# Side-chain swaps in a nanobody against a DUF86 domain-containing protein

The target was a DUF86 domain-containing protein from Desulfobacterales.

Target sequence: MQKELDELNKATDVLTYSYTKCAKIGVSADLSEEELESFEALTGRFARLSDIIIQKVFRYFDVLDLENSGTVRDRINRAEKKGIIESAEDFIHIRLLRNEIAHEYKSDTIYSIFESVLELTPPLLNSVEKIISYSERYLK

Starting nanobody, numbered sequentially rather than by an antibody scheme: EVQLQASGGGLVQAGGSLRLSCAASRSLLDFDILGWYRQAPGKQRELVASIIGRNFRYYPDSVKGRFAISRDNAENTVYLQMNSLKPEDTAVYYCNTYSFRLGEFWGQGTQVTVSS

In silico complex, binder last:
């Protein structure tokens, strides 16, 4: 558990840096090469934090709570019920966006991905403090 | 248009504390990012604390554990509590807000000087 929390904190820090930079740039038709690199880093860091939270942390909580059956959607719904996230709908969209990032970019969708990552990064980040707080229930 | 009024700077001895305030001319709920930056002479402006979205707070390692950002939505004011101050914290401190809809706004700086 502590190893996963350390990984969570590191991934959160790098995503936060990229988000703050890219939010102030915004998405336009004429991003420079440097700005495109910044947005590509943002999408990768978003996908990585999404995986850590949904595929590692929530799964570990479900195992520890003896609730580890069902789908990824069931896992997200349980996280909402536990109070770790405010909206299962947002996290379902985060998961869908993460899957879209993992599939090859098509040139006609990449700017839409950048916009969606900017929209969904705040709810992803806002779960981190609640995850850390919830994890304390498993400490002696 | 948004106006930000930063205050609370001053001279303090190393190990001391200061609390900076930043009053906004409109609701803090209109912003997506609230932040404090600092700039020492001859250096680039650097972020020292931010609130992203509803309640996510971020600090760089240089101030983590010593600085705390908070806000009072009723007073439209953002705070920076600075504890265990060091001479290297000497800088002009700026509050900053960003909204996807409204853009970026800066307060005037407030000088913080930490003597050894």
């Amino acid at each position: 558990m502590q190893k996963e929390l350390d990984e969570l904190n590191k991934a959160t820090d790098v995503l936060t840096y990229s988000y703050t930079k890219c939010a102030k740039i915004g998405v336009s038709a004429d991003l420079s090469e440097e700005e495109l690199e910044s947005f590509e880093a943002l999408t990768g860091r978003f996908a990585r934090l999404s995986d850590i939270i949904i595929q590692k942390v929530f799964r570990y909580f479900d195992v520890l709570d003896l609730e580890n059956s069902g789908t990824v959607r069931d896992r997200i719904n349980r996280a909402e019920k536990k109070g770790i996230i405010e909206s299962a709908e947002d996290f379902i969209h985060i998961r869908l966006l993460r899957n879209e990032i993992a599939h090859e970019y098509k040139s006609d969708t990449i700017y839409s991905i950048f916009e969606s990552v900017l929209e969904l990064t705040p709810p992803l980040l806002n779960s981190v403090e609640k995850i850390i707080s919830y994890s304390e229930r498993y400490l002696k | 248009e948004v106006q930000l009024q930063a205050s609370g700077g001053g001279l303090v001895q190393a190990g001391g504390s200061l609390r900076l305030s930043c009053a906004a001319s409109r609701s803090l709920l209109d912003f997506d990012i609230l932040g404090w930056y600092r700039q020492a002479p001859g250096k680039q402006r650097e972020l020292v604390a931010s609130i992203i979205g509803r309640n996510f707070r971020y600090y760089p390692d240089s101030v983590k554990g010593r600085f705390a950002i908070s806000r009072d939505n009723a007073e439209n004011t953002v705070y920076l509590q600075m504890n265990s101050l060091k001479p290297e914290d000497t800088a002009v401190y700026y509050c900053n807000t960003y909204s996807f809809r409204l853009g970026e706004f800066w307060g005037q700086g407030t000088q913080v000087t930490v003597s050894s």

No experimental measurements were used, so all structures and effects on binding are computational predictions.

## Round 1: N55Y

After N55Y, the binder was predicted to bind more loosely than the starting design, which remained the baseline (the best design so far). N55, in the binder's CDR2 loop, had only grazed target N126 and E129. The tyrosine variant could not be placed reliably on the target, and such faint original contacts did not explain why.

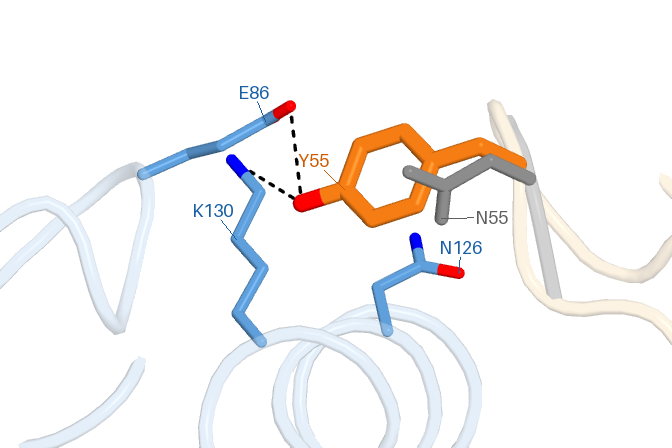
The N55Y swap, with the old side chain in gray, the new one in orange, and target E86, N126 and K130 in blue. Each close-up shows one of several predicted models, with close polar atoms joined by dashes; the text counts only contacts that most of the models share.

## Round 2: R54Q/F56E

Once R54Q/F56E was introduced, the modelled binder became much weaker. In CDR2, R54 had formed a salt bridge with target E86, while F56 had rested against target T12, T16, L125 and N126, with a backbone hydrogen bond to N126. No dependable complex emerged. Losing the charge pair and putting a carboxylate against a leucine were both plausible costs, but their effects could not be separated.

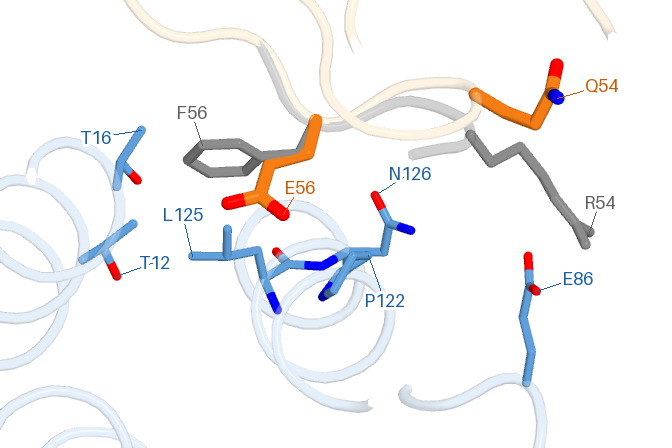
R54Q/F56E overlaid on the earlier pose, with target T12, T16, E86, L125 and N126.

## Round 3: I52E/R57Y

Swapping in I52E/R57Y was expected to leave a far weaker binder. In CDR2, I52 had nestled against target Y19, P122 and L125, whereas R57 had merely brushed target E129. The variant's binding mode was uncertain. Burying a charge in that hydrophobic patch seemed the likelier problem, although neither swap was tested alone.

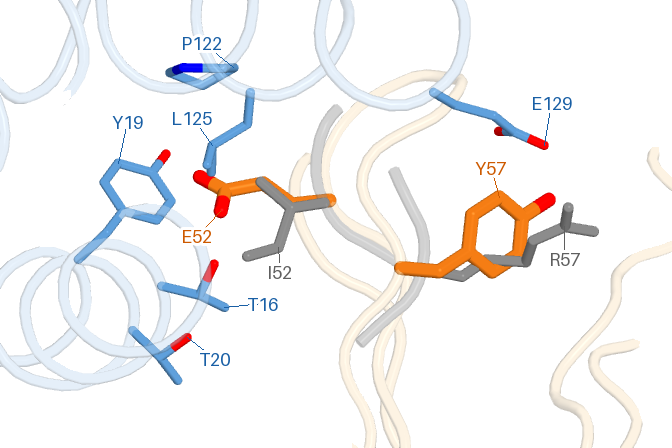
I52E/R57Y overlaid on the earlier pose, with target Y19, P122, L125 and E129.

## Round 4: F56L

Relative to the baseline, F56L made the nanobody a much poorer binder in the prediction. It removed the ring that had covered target T12, T16, L125 and N126, and no convincing bound arrangement remained. Since leucine is also nonpolar, hydrophobicity alone appeared insufficient here, and a flat ring may have fitted better than a branched chain.

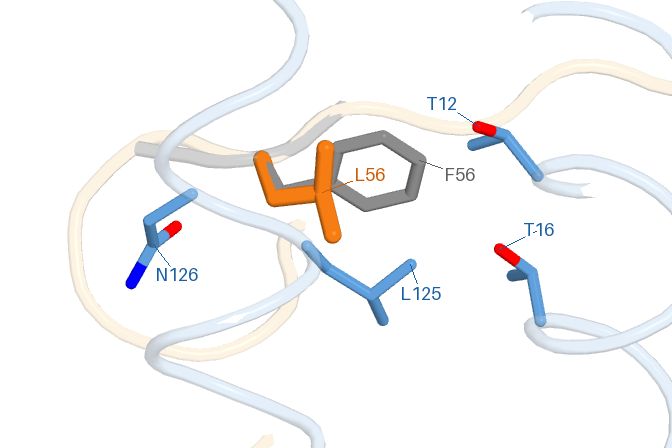
F56L overlaid on the earlier pose, with target T12, T16, L125 and N126.

## Round 5: I52L/F56N

After I52L/F56N, the binder was computed to bind far more loosely, with no well-defined position on the target. Leucine shifted the branch point of the side chain that had met target Y19, P122 and L125, and asparagine removed the ring beside target T16 and L125. The result fitted a need for that ring, but left the effect of I52L unknown.

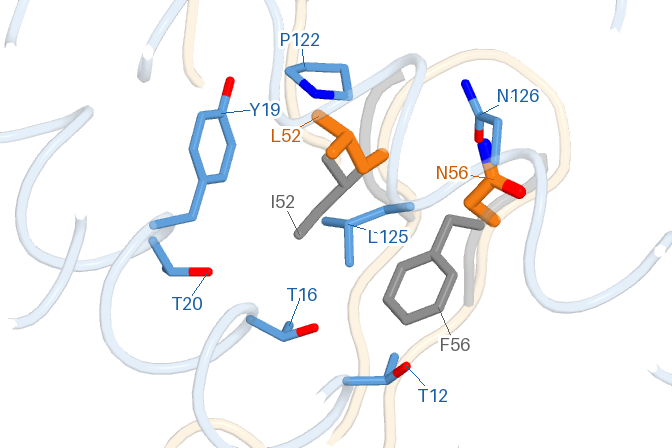
I52L/F56N overlaid on the earlier pose, with target T16, Y19, P122, L125 and N126.

## Round 6: Y58N

Once Y58N was introduced, predicted binding became weaker, and the starting design was still the baseline. The CDR2 tyrosine had lain against target D13 and T16. The smaller asparagine may have covered less of that surface, although the complex was too uncertain to assign new contacts.

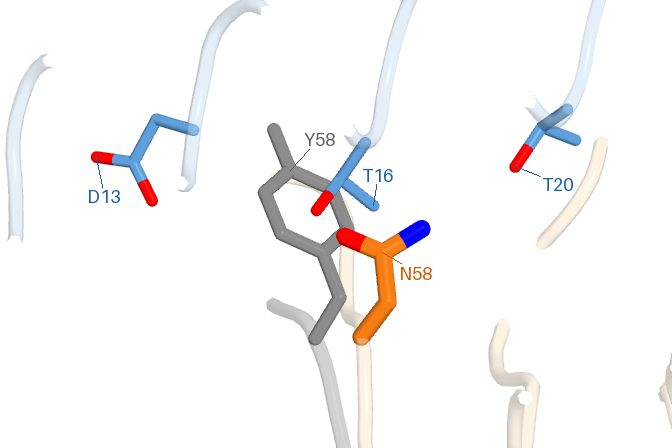
Y58N beside target D13, T16 and T20.

## Round 7: F56H/F100R

Swapping in F56H/F100R was predicted to leave a much stronger binder, which became the baseline. H56 kept a flat ring against target T16 and L125 and added a hydrogen bond to T16, while giving up phenylalanine's contacts with T12 and N126. In CDR3, F100 had leaned on target Y19 and A23, whereas R100 formed a salt bridge with target E115.

Elsewhere, binder I52 and R54 gained backbone hydrogen bonds to target N126, and R54 also packed against target E86. Both swaps supplied a complementary polar partner, so neither could be given sole credit.

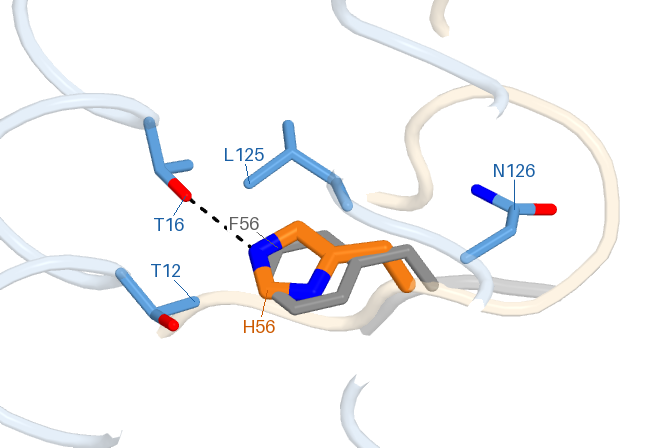
F56H beside target T12, T16, L125 and N126.

## Round 8: N55P

Relative to the new baseline, N55P made the modelled binder far poorer. Binder N55 had by now settled against target N126 with a backbone hydrogen bond, but proline only skimmed N126 and E129. Binder I52 also lost its backbone bond to N126, and R54 its packing against target E86. Proline lacks an amide hydrogen and restricts the backbone, so it probably distorted this part of CDR2.

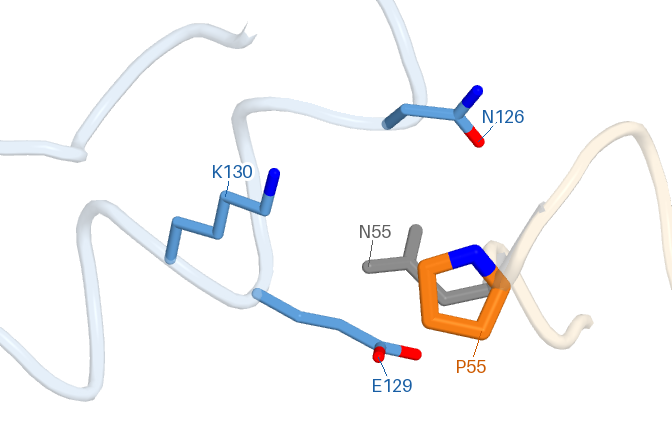
N55P beside target N126, E129 and K130.

## Round 9: I52Y

After I52Y, the binder was expected to bind much more loosely. Isoleucine had fitted against target Y19, P122 and L125 while making a backbone hydrogen bond to N126, and the tyrosine variant yielded no trustworthy complex. The site may have been too confined for a large ring with a polar tip.

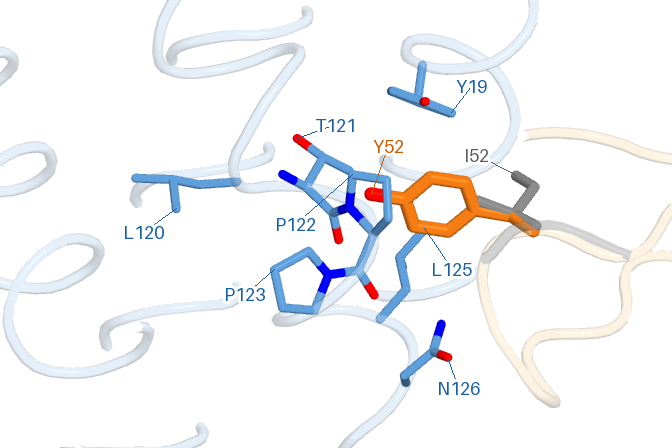
I52Y overlaid on the earlier pose, with target Y19, P122, L125 and N126.

## Round 10: R100K/E104D

Once R100K/E104D was introduced, the binder became weaker in the prediction. Both CDR3 swaps conserved charge: K100 still paired with target E115, and D104 kept the packing and salt bridge with target K24. In CDR2, however, I52 and R54 lost their backbone bonds to target N126 and R54 its packing on target E86, although Y58 regained contact with target D13. Keeping the charge pairs thus seemed insufficient, perhaps because shorter side chains shifted how the binder sat.

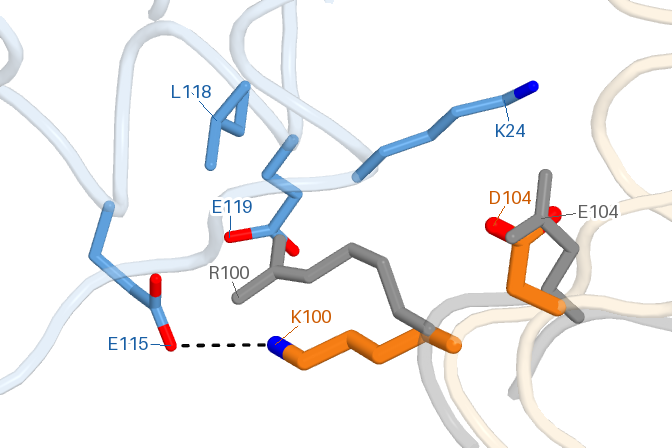
R100K/E104D beside target K24, E115, L118 and E119.

## Round 11: Y58N/E104D

Swapping in Y58N/E104D was computed to leave a stronger binder, and both swaps were carried forward. N58 touched target T16 as the tyrosine had, D104 preserved the packing and salt bridge with target K24, and binder R100 gained contact with target L118.

Each swap had earlier appeared in a less favorable design, which suggested that context mattered. Y58 no longer touched target D13 in the baseline, so its ring may have become dispensable. Which swap produced the gain remained unresolved.

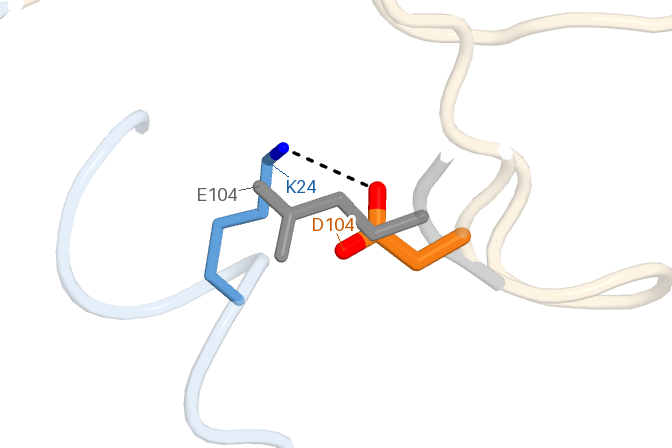
E104D beside target K24.

## Round 12: Y98F

Relative to that baseline, Y98F made the nanobody a better predicted binder, and the swap was kept. The CDR3 ring still lay against target A23 and K24, but the hydrogen bond to the A23 backbone disappeared with the hydroxyl. The contacts alone did not explain the gain. Possibly that bond had not repaid the cost of stripping water from the hydroxyl.

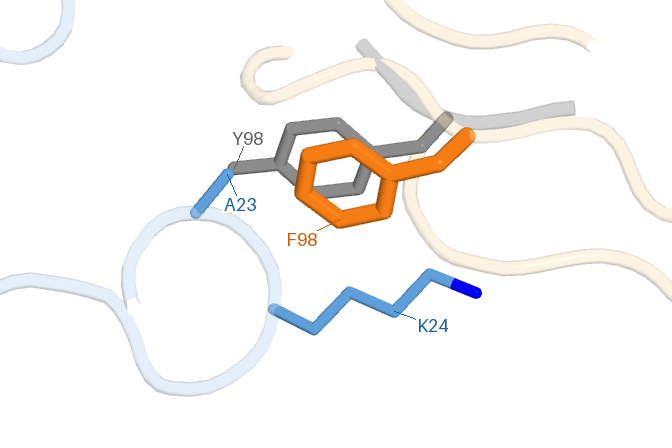
Y98F beside target A23 and K24.

## Round 13: R100S

After R100S, the binder was predicted to bind far more loosely. Arginine had paired with target E115 and lain against L118, whereas serine made no lasting contact. This single swap showed the importance of position 100 in the model, probably because arginine offered both reach and positive charge.

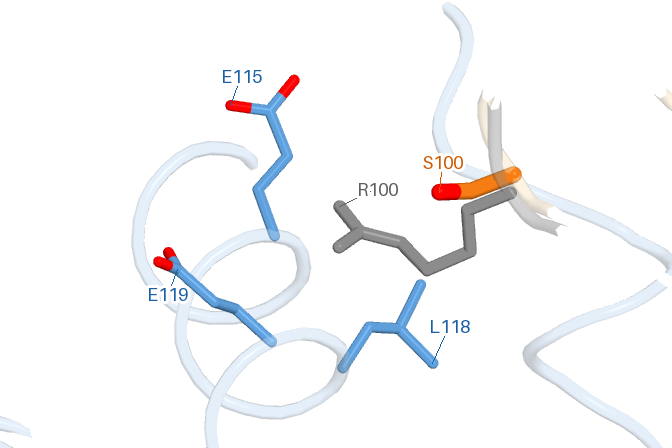
R100S beside target E115, L118 and E119.

## Round 14: D104K

Once D104K was introduced, the modelled binder became much weaker. Aspartate's salt bridge and packing with target K24 vanished, lysine found no stable partner, and binder N96 lost its hydrogen bond to K24. Reversing the charge beside a target lysine was the likely cause. In CDR2, R54 came close to the like-charged target K130, and neither a new hydrogen bond from N55 to target E129 nor renewed packing of H56 on target T16 compensated.

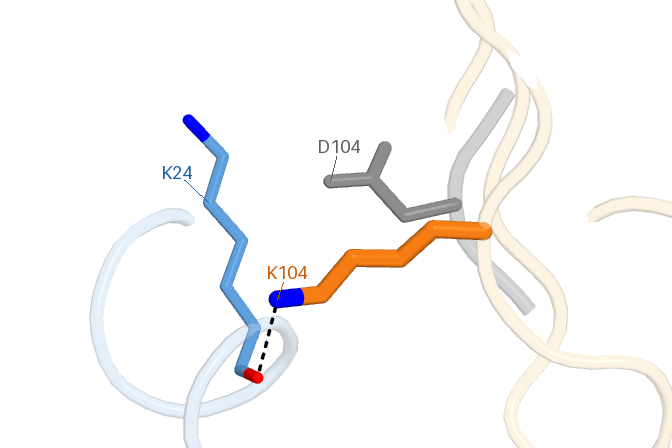
D104K beside target K24.

## Round 15: R54N/F98M

Swapping in R54N/F98M was expected to leave a weaker binder. N54 retained the backbone bond to target N126, but made a hydrogen bond to target E86 in place of the salt bridge. M98 touched target A23 but no longer K24, and binder D104 also lost its packing against K24. The missing charge, the missing ring or both could have been responsible.

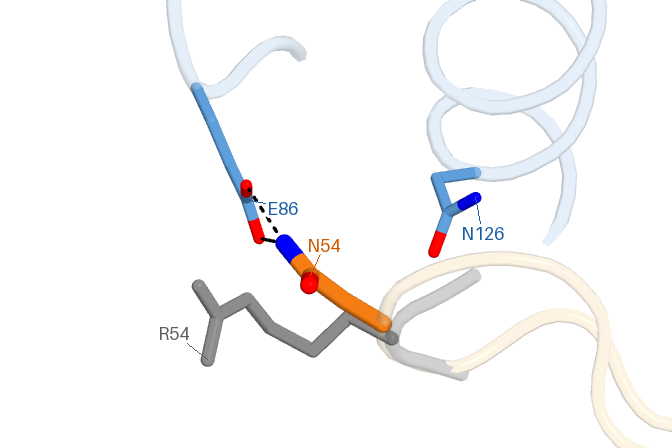
R54N beside target E86 and N126.

## Round 16: F98I

Relative to the baseline, F98I made the computed binding poorer. Isoleucine still contacted target A23 and K24, but the binder's framework Y37 and CDR3 N96 both lost their hydrogen bonds to K24. The phenyl ring may have held the lysine where those partners could reach it.

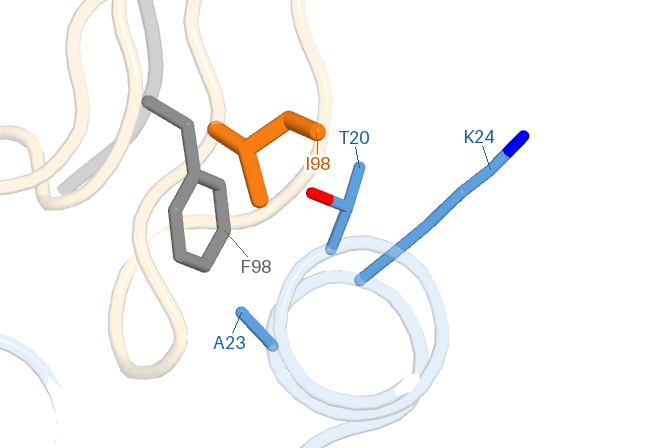
F98I beside target T20, A23 and K24.

## Round 17: N58Q/R100V

After N58Q/R100V, the binder was predicted to bind much more loosely. Q58 met target T16 as asparagine had, but V100 kept neither the salt bridge to target E115 nor the contact with L118. Binder D104 lost its packing on target K24, while H56 gained packing on T16. Given the R100S result, the loss of arginine was the likelier cause, although N58Q was not isolated.

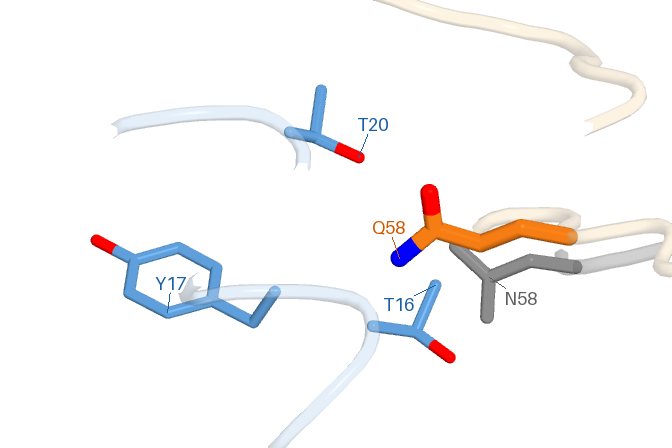
N58Q beside target T16, Y17 and T20.

## Round 18: R57F/N96Y

Once R57F/N96Y was introduced, the binder was expected to become far weaker, and the baseline stood. Binder position 57 had no persistent target contact before or after. Y96 pressed against target K24 instead of hydrogen bonding to it, while binder F98 and D104 lost their packing on K24 and D104 its salt bridge. The bulky tyrosine probably crowded this cluster, though an indirect effect of R57F could not be excluded.

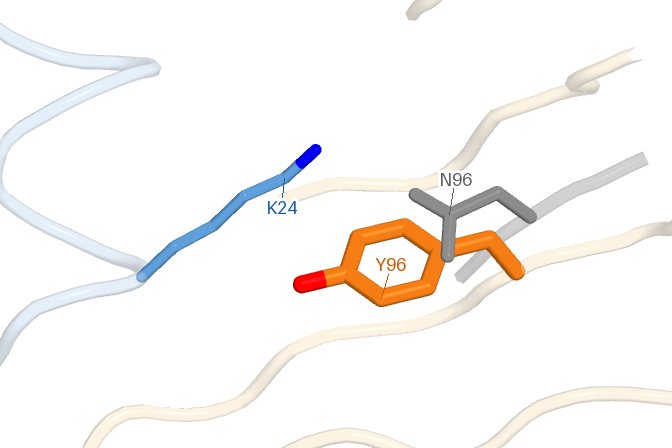
N96Y beside target K24.

## What the predictions favored

The best design overall came from round 12 and carried F56H/Y58N/Y98F/F100R/E104D. It was predicted to bind far better than the starting nanobody, through a confidently modelled interface.

Its sequence: EVQLQASGGGLVQAGGSLRLSCAASRSLLDFDILGWYRQAPGKQRELVASIIGRNHRNYPDSVKGRFAISRDNAENTVYLQMNSLKPEDTAVYYCNTFSRRLGDFWGQGTQVTVSS

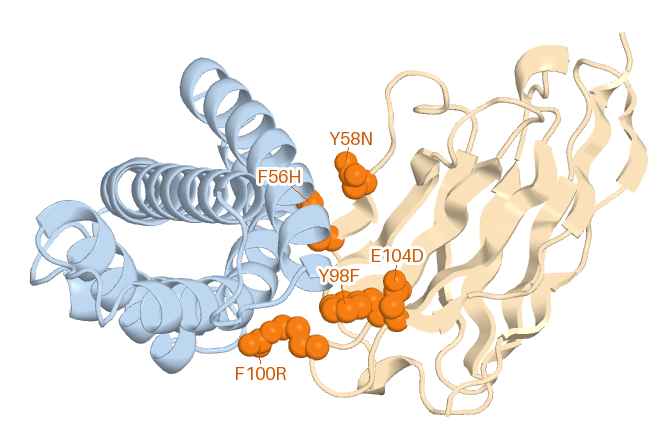
The whole final complex, with the target in pale blue, the binder in pale orange and the side chains that differ from the start as orange spheres.

In the binder's CDR2, the predictions favored a compact hydrophobic isoleucine at 52 against target Y19, P122 and L125, and a flat ring at 56, where histidine could also hydrogen bond to target T16. Arginine at 54 complemented target E86, and asparagine at 55 joined the backbone bonds of residues 52 and 54 in holding target N126. Asparagine sufficed at 58, but only in the company of other swaps.

In CDR3, they favored a long, positive arginine at 100 for target E115 and L118. Target K24 was best served by a group of binder residues: an acidic side chain at 104, phenylalanine at 98, and hydrogen bonds from N96 and framework Y37.

The predictions argued against charge or bulk at 52, proline or tyrosine at 55, loss of the ring at 56 or 98, short side chains at 100, a positive charge at 104 and, probably, bulk at 96. Those preferences that rested on paired swaps were less certain than those isolated by a single change.